# An antibody Fv against a Romboutsia YjcQ family protein, change by change

The starting design was an antibody Fv that sat across helices and adjoining loops of its target, a YjcQ family protein from Romboutsia.

Target sequence: MNDIKIKILDKLNFGLNVTYKTSGIERSLFNSIVKELAEDGYVKFTPETNEMFKDDVNNVRITSKGKEFIENYKK

Starting design: VH: QVQLQESGGGLVNLGGSMTLSCVASGFTFSDYEMSWVRQTPEKTLELVAAISPDGSLTYYPDTLKGRVTISRDNAKKTLYLQMSSLNFEDTALYYCARIMRDSRAFDYWGQGTTVTVSS VL: DIELTQSPPSLPVSLGDQVSISCRSSQSLVDTDGNNLLHWYLQKPGQSPKLVIYKASKRFSGVPDRFSGSGSGTDFTLKISRVAAEDLGLYFCSQGFENPITFGSGTKLEIK

This is the structural model for those sequences.
Amino acid sequence: MNDIKIKILDKLNFGLNVTYKTSGIERSLFNSIVKELAEDGYVKFTPETNEMFKDDVNNVRITSKGKEFIENYKK
Amino acid sequence: QVQLQESGGGLVNLGGSMTLSCVASGFTFSDYEMSWVRQTPEKTLELVAAISPDGSLTYYPDTLKGRVTISRDNAKKTLYLQMSSLNFEDTALYYCARIMRDSRAFDYWGQGTTVTVSS
Amino acid sequence: DIELTQSPPSLPVSLGDQVSISCRSSQSLVDTDGNNLLHWYLQKPGQSPKLVIYKASKRFSGVPDRFSGSGSGTDFTLKISRVAAEDLGLYFCSQGFENPITFGSGTKLEIK
Repeated sequence: MNDIKIKILDKLNFGLNVTYKTSGIERSLFNSIVKELAEDGYVKFTPETNEMFKDDVNNVRITSKGKEFIENYKK
Repeated sequence: QVQLQESGGGLVNLGGSMTLSCVASGFTFSDYEMSWVRQTPEKTLELVAAISPDGSLTYYPDTLKGRVTISRDNAKKTLYLQMSSLNFEDTALYYCARIMRDSRAFDYWGQGTTVTVSS
Repeated sequence: DIELTQSPPSLPVSLGDQVSISCRSSQSLVDTDGNNLLHWYLQKPGQSPKLVIYKASKRFSGVPDRFSGSGSGTDFTLKISRVAAEDLGLYFCSQGFENPITFGSGTKLEIK
């Protein structure tokens, strides 16, 4: 688990909204990282329906698995 | 067993500053997200600030951003709230409250400390 | 911000009555695991608020079983089956779904 993934999970667990703008992460990298976290079951997101932005992730939310992971990681 | 004790309230002039403190006991303080919640004279409850267990993340409502600061000293088991540029709407009873993991309910509250802003 | 609309604002009762308090959210409070992150507090006169029900239906430690919570999504209810004197005071709902954590405007349970 890299530092970017840890920071995203930590912010989501604290109830903060996380987007590529608020995180300061390049857009395609952000989308890729969120999709990796979702594949591992740590987050869920809503896919973008607008064809111009179809690779974007929206409404990123942490799961119970993600919460357990980040809380144990920070112990 | 879980105890939260606020202090530092009182009368403060319009535009003034003050710092509130909350001493915790009966639980592992550094494991818990903590918050300040205030109750207005109309009995409305409002989140003032929240802080993560290690103190690395903070949250402030937009209306309070820039003039409140939450901090914690985990070695002293103490939570702080600094307020500046106080106005009449800041007159309230200020509670220290512990936030439950997962649900983010406030499971334990202190007795509160009163802040009164006067001209 | 998530708005919580609580009703009624005042609820005059006789001891032993069954009562219900409503809380409606401006958006769904269901998390990724299906939990409803809606909580209920009681503030007795001269006291701080105390947690009664969390996650819509779970009684907090020490809360009598005459208190029950129900509902999902946006509509939630707190029920007291036989109101006792120690149940009187100001009830608030609150959501833990997103920051800022917000509260309903309160329901005062009082003797008529």

Numbering is sequential along each chain. Binder residues carry VH or VL, and all others belong to the target.

VH Glu33, VH Ser52, VH Leu57 and VH Tyr59 gathered around target Phe14, while VL Asn99 hydrogen-bonded to its backbone. VH Asp54 formed a salt bridge with target Lys74, and CDR-H3 met Lys67 and Glu71. The VL loops covered target Lys44 and the stretch from Arg61 to Ser64.

All structures and binding effects here were computed, and would need experiments to confirm them. Each variant was built on the running best and compared with it.

## The Arg61 patch and the Glu71 edge

Our model suggested that VL Thr32Glu hindered recognition of the target. Threonine had nestled against target Lys44, Arg61 and Thr63 and hydrogen-bonded to the Ile62 backbone. Glutamate gained a salt bridge with Arg61 but gave up Thr63 and Ile62, and VL Phe97 lost its contact with Arg61. The small hydroxyl side chain's fit was apparently worth more than a new charge pair.

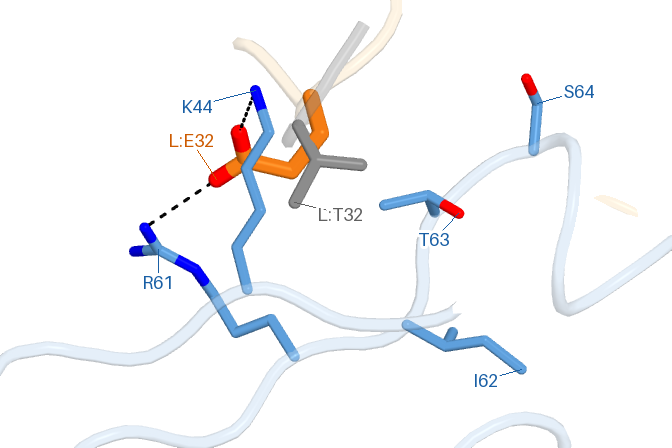
VL Thr32Glu, with the old side chain in gray, the new one in orange and target Lys44 and Arg61 to Ser64 in blue. Only one of the repeated predictions is pictured each time, with dashes for its possible hydrogen bonds; a bond that most other predictions lack is treated as absent in the text.

For VH Arg101Lys, the predicted verdict was no real effect. Arginine had rested against target Glu71, whereas lysine only grazed it. Close packing there seemed dispensable, at least with the positive charge retained. The arginine stayed.

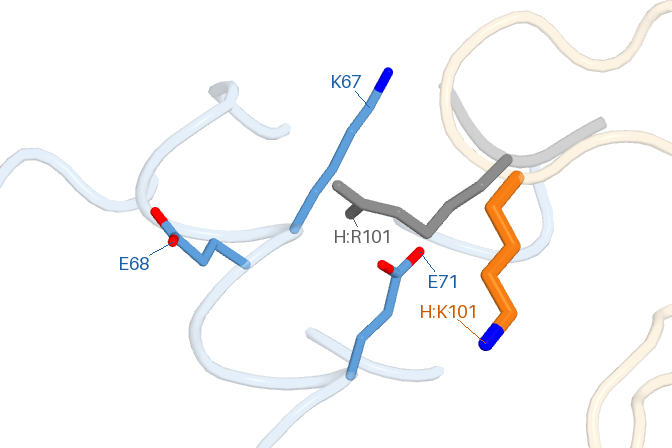
VH Arg101Lys with target Lys67, Glu68 and Glu71.

The takeaway for VL Glu98Arg: predicted binding deteriorated sharply. Glutamate had only brushed target Arg61, yet the variant could not be placed reliably on the target. Repulsion between the two arginines was a plausible cause, though there were no dependable new contacts to check.

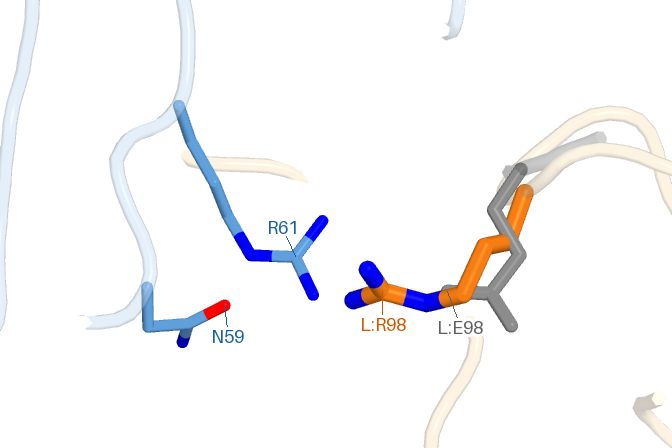
VL Glu98Arg overlaid on the earlier design's pose, with target Asn59 and Arg61.

## Around Phe14 and its backbone

With VH Ser52Ile/Arg104Trp, the binder was predicted to grip the target far worse. Serine had lain against target Phe14, and arginine had just reached it. The variant had no trustworthy binding orientation. Bulky hydrophobic groups may have crowded the site, but either change could have been responsible.

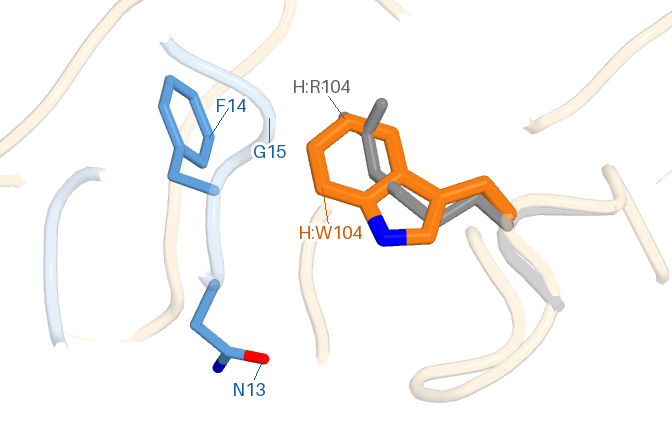
VH Arg104Trp overlaid on the earlier design's pose, with target Asn13, Phe14 and Gly15.

Our model suggested that VL Asn99Leu enhanced recognition. Asparagine's hydrogen bond to the target Phe14 backbone gave way to leucine packing against Phe14 and Gly15, and VH Arg104 picked up a hydrogen bond to the Asn13 backbone. Covering this patch with a nonpolar side chain probably paid better than a polar bond that competed with water. This became the running best.

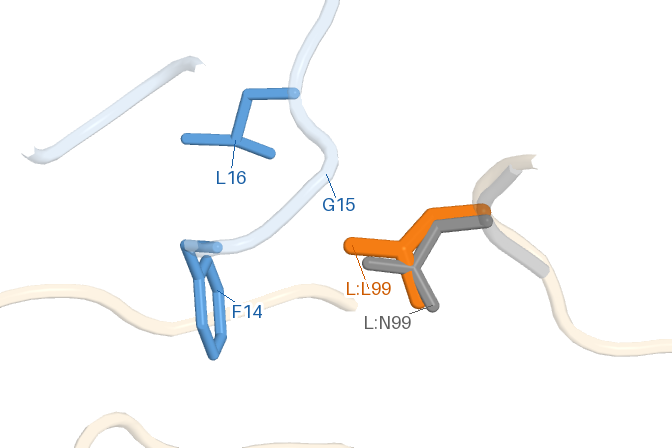
VL Asn99Leu with target Phe14, Gly15 and Leu16.

VH Ile99Gly was computed to be favorable. Neither residue kept steady contact with the target, so the effect was presumably indirect, perhaps through extra room or flexibility in CDR-H3. VH Ser56 gained a hydrogen bond to target Lys74, and the backbones of VL Leu99 and target Gly15 became hydrogen-bonded, while VH Arg104 lost a bond to the Phe14 backbone. The glycine was carried forward.

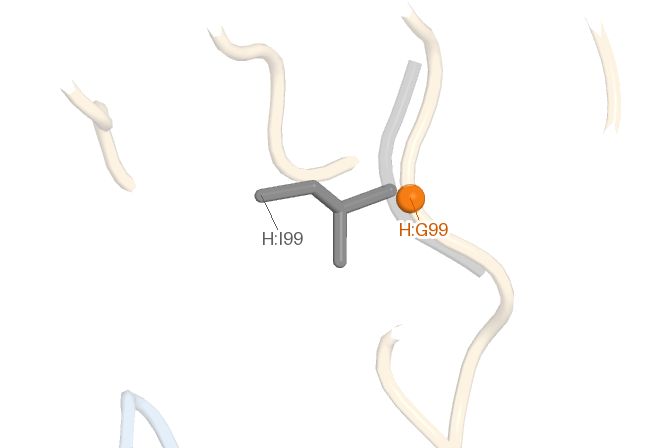
VH Ile99Gly, with no target residue near enough to draw.

The takeaway for VH Arg104Tyr/VL Asp33Leu: modelled binding fell steeply. Arginine had hydrogen-bonded to the target Asn13 backbone and aspartate to Ser64, and no reliable complex emerged without them. Leucine's side chain cannot hydrogen-bond, and tyrosine is a poor stand-in for arginine's donor groups, so either loss might have mattered.

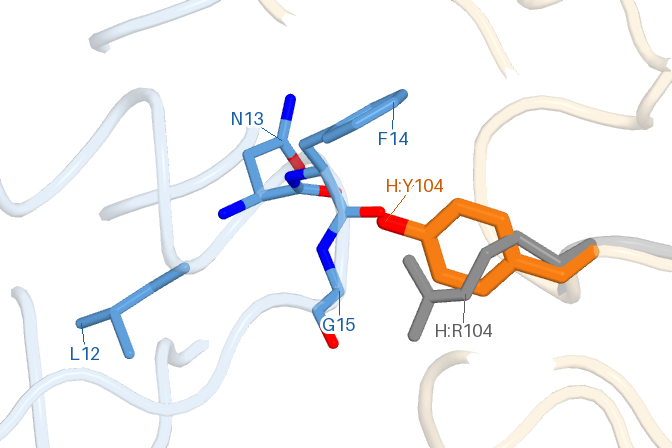
VH Arg104Tyr overlaid on the earlier design's pose, with target Leu12 to Gly15.

## CDR-H2 and CDR-L3

With VH Ile51Leu, the expected grip was about the same. Both isomers made only glancing contact with target Phe14, so moving the side chain's branch point changed little at the interface. The isoleucine was retained.

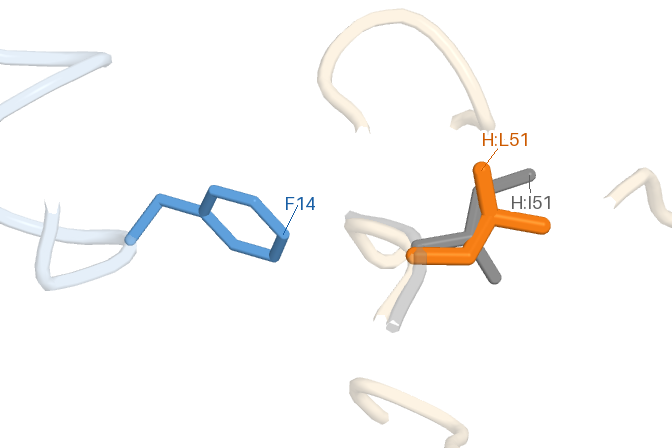
VH Ile51Leu with target Phe14.

Our model suggested that VH Thr58Arg/VL Phe97Tyr left recognition essentially unaffected. Arginine, like threonine, hardly reached target Phe14. Tyrosine kept the aromatic packing against target Arg61 and added a hydrogen bond through its own backbone, while VH Arg104 regained its bond to the Phe14 backbone. The extra bonds brought no net benefit, and the pair was set aside.

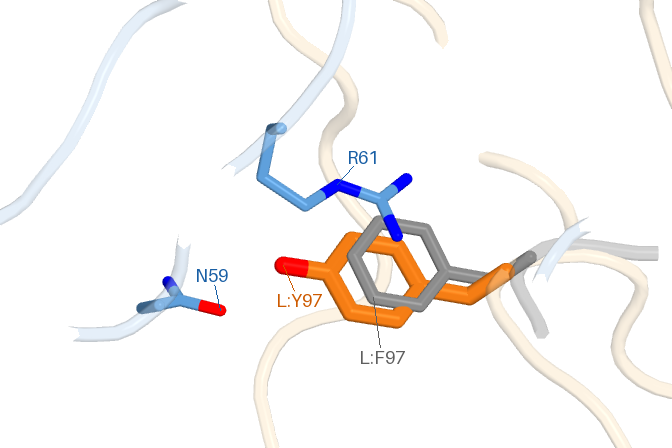
VL Phe97Tyr with target Asn59 and Arg61.

For VH Ser52Leu/VL Glu98Val, the prediction was unfavorable. Leucine still lay against target Phe14, as serine had. The glutamate, however, had formed a salt bridge with target Arg61 in the running best, and valine merely skimmed Gly15 and Asn17. Losing that charge pair was the visible cost, although the larger leucine may also have contributed.

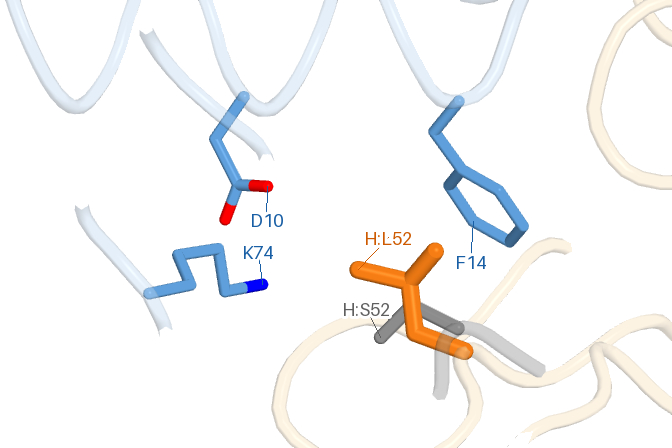
VH Ser52Leu with target Asp10, Phe14 and Lys74.

## CDR-H3 and CDR-L3

The takeaway for VH Asp102Glu: predicted binding held steady. Aspartate had sat near target Glu71, putting two negative charges together. The longer glutamate no longer made that close approach and lightly touched Lys67, but it remained acidic and gained no firm partner. It was not kept.

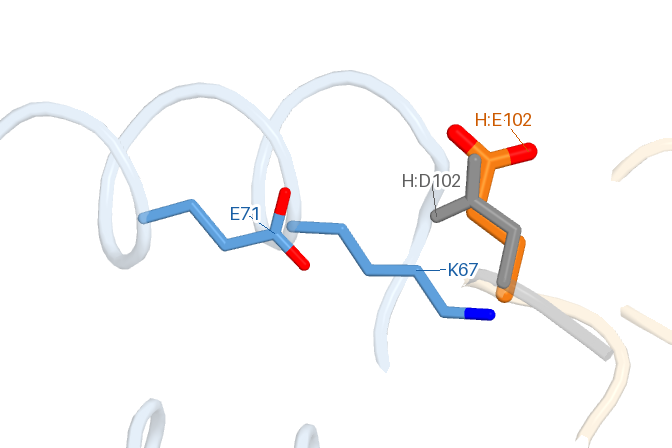
VH Asp102Glu with target Lys67 and Glu71.

With VH Asp102Gly/VL Phe97Tyr, the binder was predicted to grip better. Glycine removed the negative charge near target Glu71 and just brushed Lys67. Tyrosine again packed against target Arg61 and bonded to it through its backbone, so its new hydroxyl was not the evident advantage. Neither change could take sole credit, since the tyrosine had appeared in a neutral pair and easing the approach to Glu71 with glutamate had not helped. Both joined the running best.

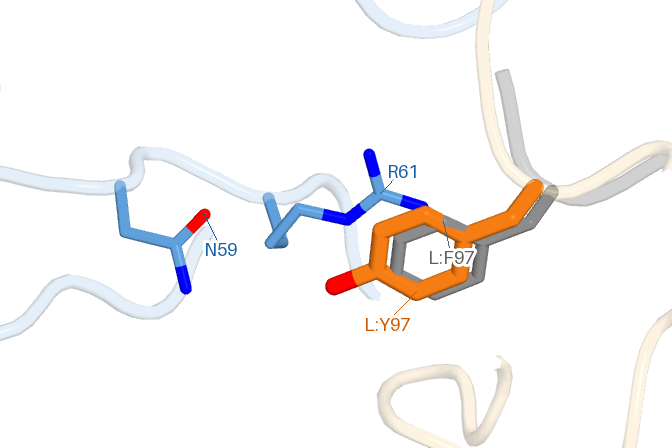
VL Phe97Tyr beside target Asn59 and Arg61.

Our model suggested that VL Tyr97Lys/Leu99Ser severely hindered recognition. Lysine lost tyrosine's hold on target Arg61 and scarcely reached Gly15. Serine kept the backbone bond to Gly15 and added a bond to the Phe14 backbone, but lost leucine's packing across Phe14, Gly15 and Leu16. Elsewhere, VH Arg101 came near the similarly charged target Lys75. Polar contacts apparently could not replace the aromatic and aliphatic surface of this loop.

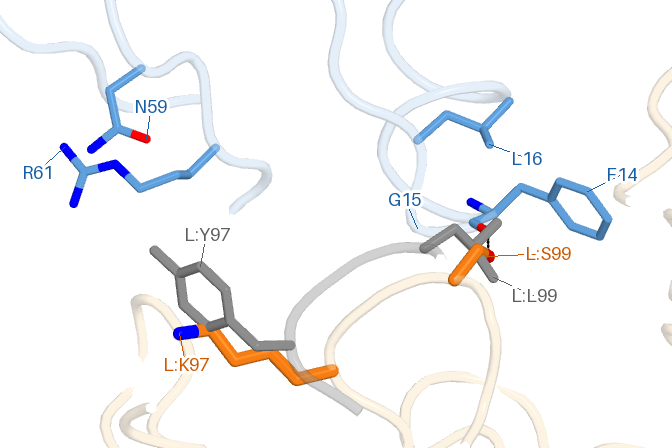
VL Tyr97Lys/Leu99Ser with target Phe14, Gly15, Leu16, Asn59 and Arg61.

## The Lys74 side, CDR-L1 and CDR-H1

VH Ser56Lys/Arg104Asn came out as unfavorable in the prediction. Serine's hydrogen bond to target Lys74 and arginine's to the Asn13 backbone disappeared, and neither replacement found a lasting contact. VL Leu99 also lost its backbone bond to target Gly15, and VH Asp54 ended up near the acidic Asp10. Lysine may have been repelled by Lys74, and asparagine may have been too short to reach the target.

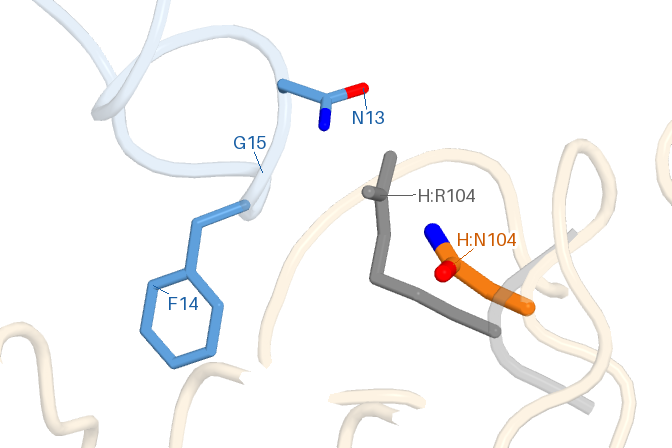
VH Arg104Asn with target Asn13, Phe14 and Gly15.

The takeaway for VL Asp31Ser/Asp33Val: computed binding deteriorated greatly. VL Asp31 had formed a salt bridge with target Lys67, and VL Asp33 a hydrogen bond with Ser64. Neither new residue engaged the target consistently, the Fv shifted, and VL Thr32 came away from Lys44. Together, the aspartates seemed to hold CDR-L1 in register.

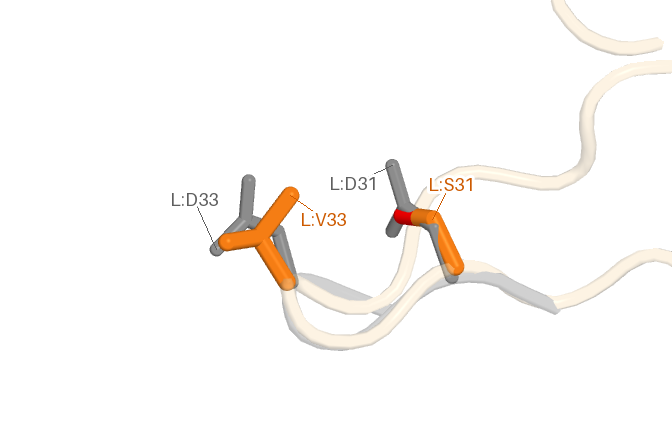
VL Asp31Ser/Asp33Val, with the old binder overlaid on the new pose and no target residue near enough to draw.

With VH Ile51Trp/Asp54Ser, the modelled grip was worse. Tryptophan, despite its size, touched target Phe14 as faintly as isoleucine had. Serine exchanged the salt bridge to target Lys74 for a hydrogen bond to Asp10. Gains elsewhere, including VH Ala50 against Phe14, did not compensate. The missing salt bridge was a likely cause, though the effect of tryptophan's bulk could not be separated from it.

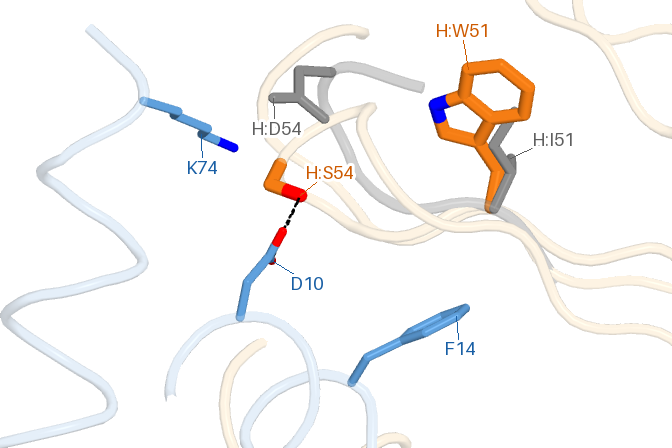
VH Ile51Trp/Asp54Ser, with the old binder overlaid on the new pose, beside target Asp10, Phe14 and Lys74.

Our model suggested that VH Glu33Leu/VL Asn35Asp enhanced recognition. Leucine packed against target Phe14 as glutamate had, but without bringing a charge to the nonpolar ring. VH Ala50 also closed against Phe14, and VH Arg104 gained a bond to its backbone. Neither residue at VL position 35 held a steady target contact. A more hydrophobic pocket was the natural reading, but an indirect contribution from the aspartate remained possible. Both changes were kept.

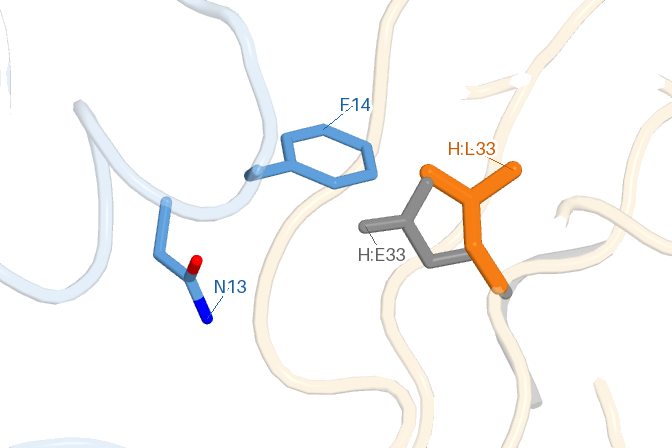
VH Glu33Leu with target Asn13 and Phe14.

## The whole interface

That last variant was the best overall, with predicted binding far better than the start and a confidently modelled interface. It carried VH Glu33Leu/Ile99Gly/Asp102Gly and VL Asn35Asp/Phe97Tyr/Asn99Leu.

Final design: VH: QVQLQESGGGLVNLGGSMTLSCVASGFTFSDYLMSWVRQTPEKTLELVAAISPDGSLTYYPDTLKGRVTISRDNAKKTLYLQMSSLNFEDTALYYCARGMRGSRAFDYWGQGTTVTVSS VL: DIELTQSPPSLPVSLGDQVSISCRSSQSLVDTDGDNLLHWYLQKPGQSPKLVIYKASKRFSGVPDRFSGSGSGTDFTLKISRVAAEDLGLYFCSQGYELPITFGSGTKLEIK

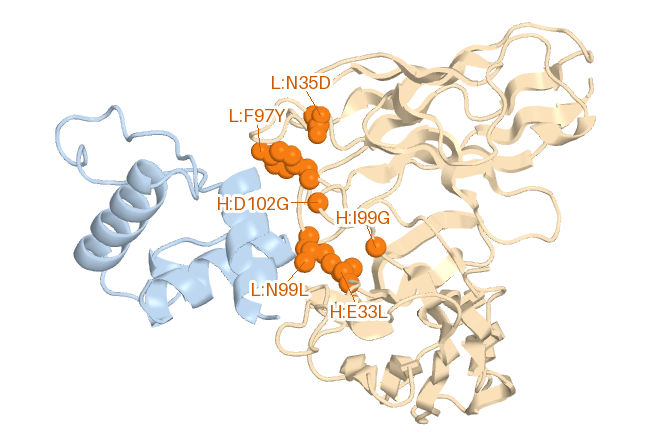
The final complex, with the target in pale blue, the binder in pale orange and side chains that differ from the start as orange spheres.

At the center, the predictions favored a largely nonpolar enclosure for target Phe14, built from VH Leu33, VH Ala50, VH Leu57, VH Tyr59 and VL Leu99, with the last two also covering Leu16. They favored keeping VH Ser52 small and retaining VH Arg104, whose long donor side chain finally bonded to the target backbone from Leu12 to Phe14. Every variant replacing either fared worse, although each also carried another change.

Around that center, they favored acidic side chains facing the target's lysines, with VH Asp54 at Lys74 and VL Asp31 at Lys67. Short hydrogen-bonding residues filled in, with VH Ser56 at Lys74, VL Thr32 at the Ile62 backbone and VL Asp33 at Ser64. Near target Arg61, the preference was for an aromatic residue at VL position 97 and for VL Glu98, which ended up bonded to Asn17. CDR-H3 did well with a basic residue facing target Glu71 and glycines at VH positions 99 and 102.

The predictions argued against a positive charge at VL position 98, polar replacements for the packing residues of CDR-L3, stripping the aspartates from CDR-L1, and trading the snug VL Thr32 for a salt bridge.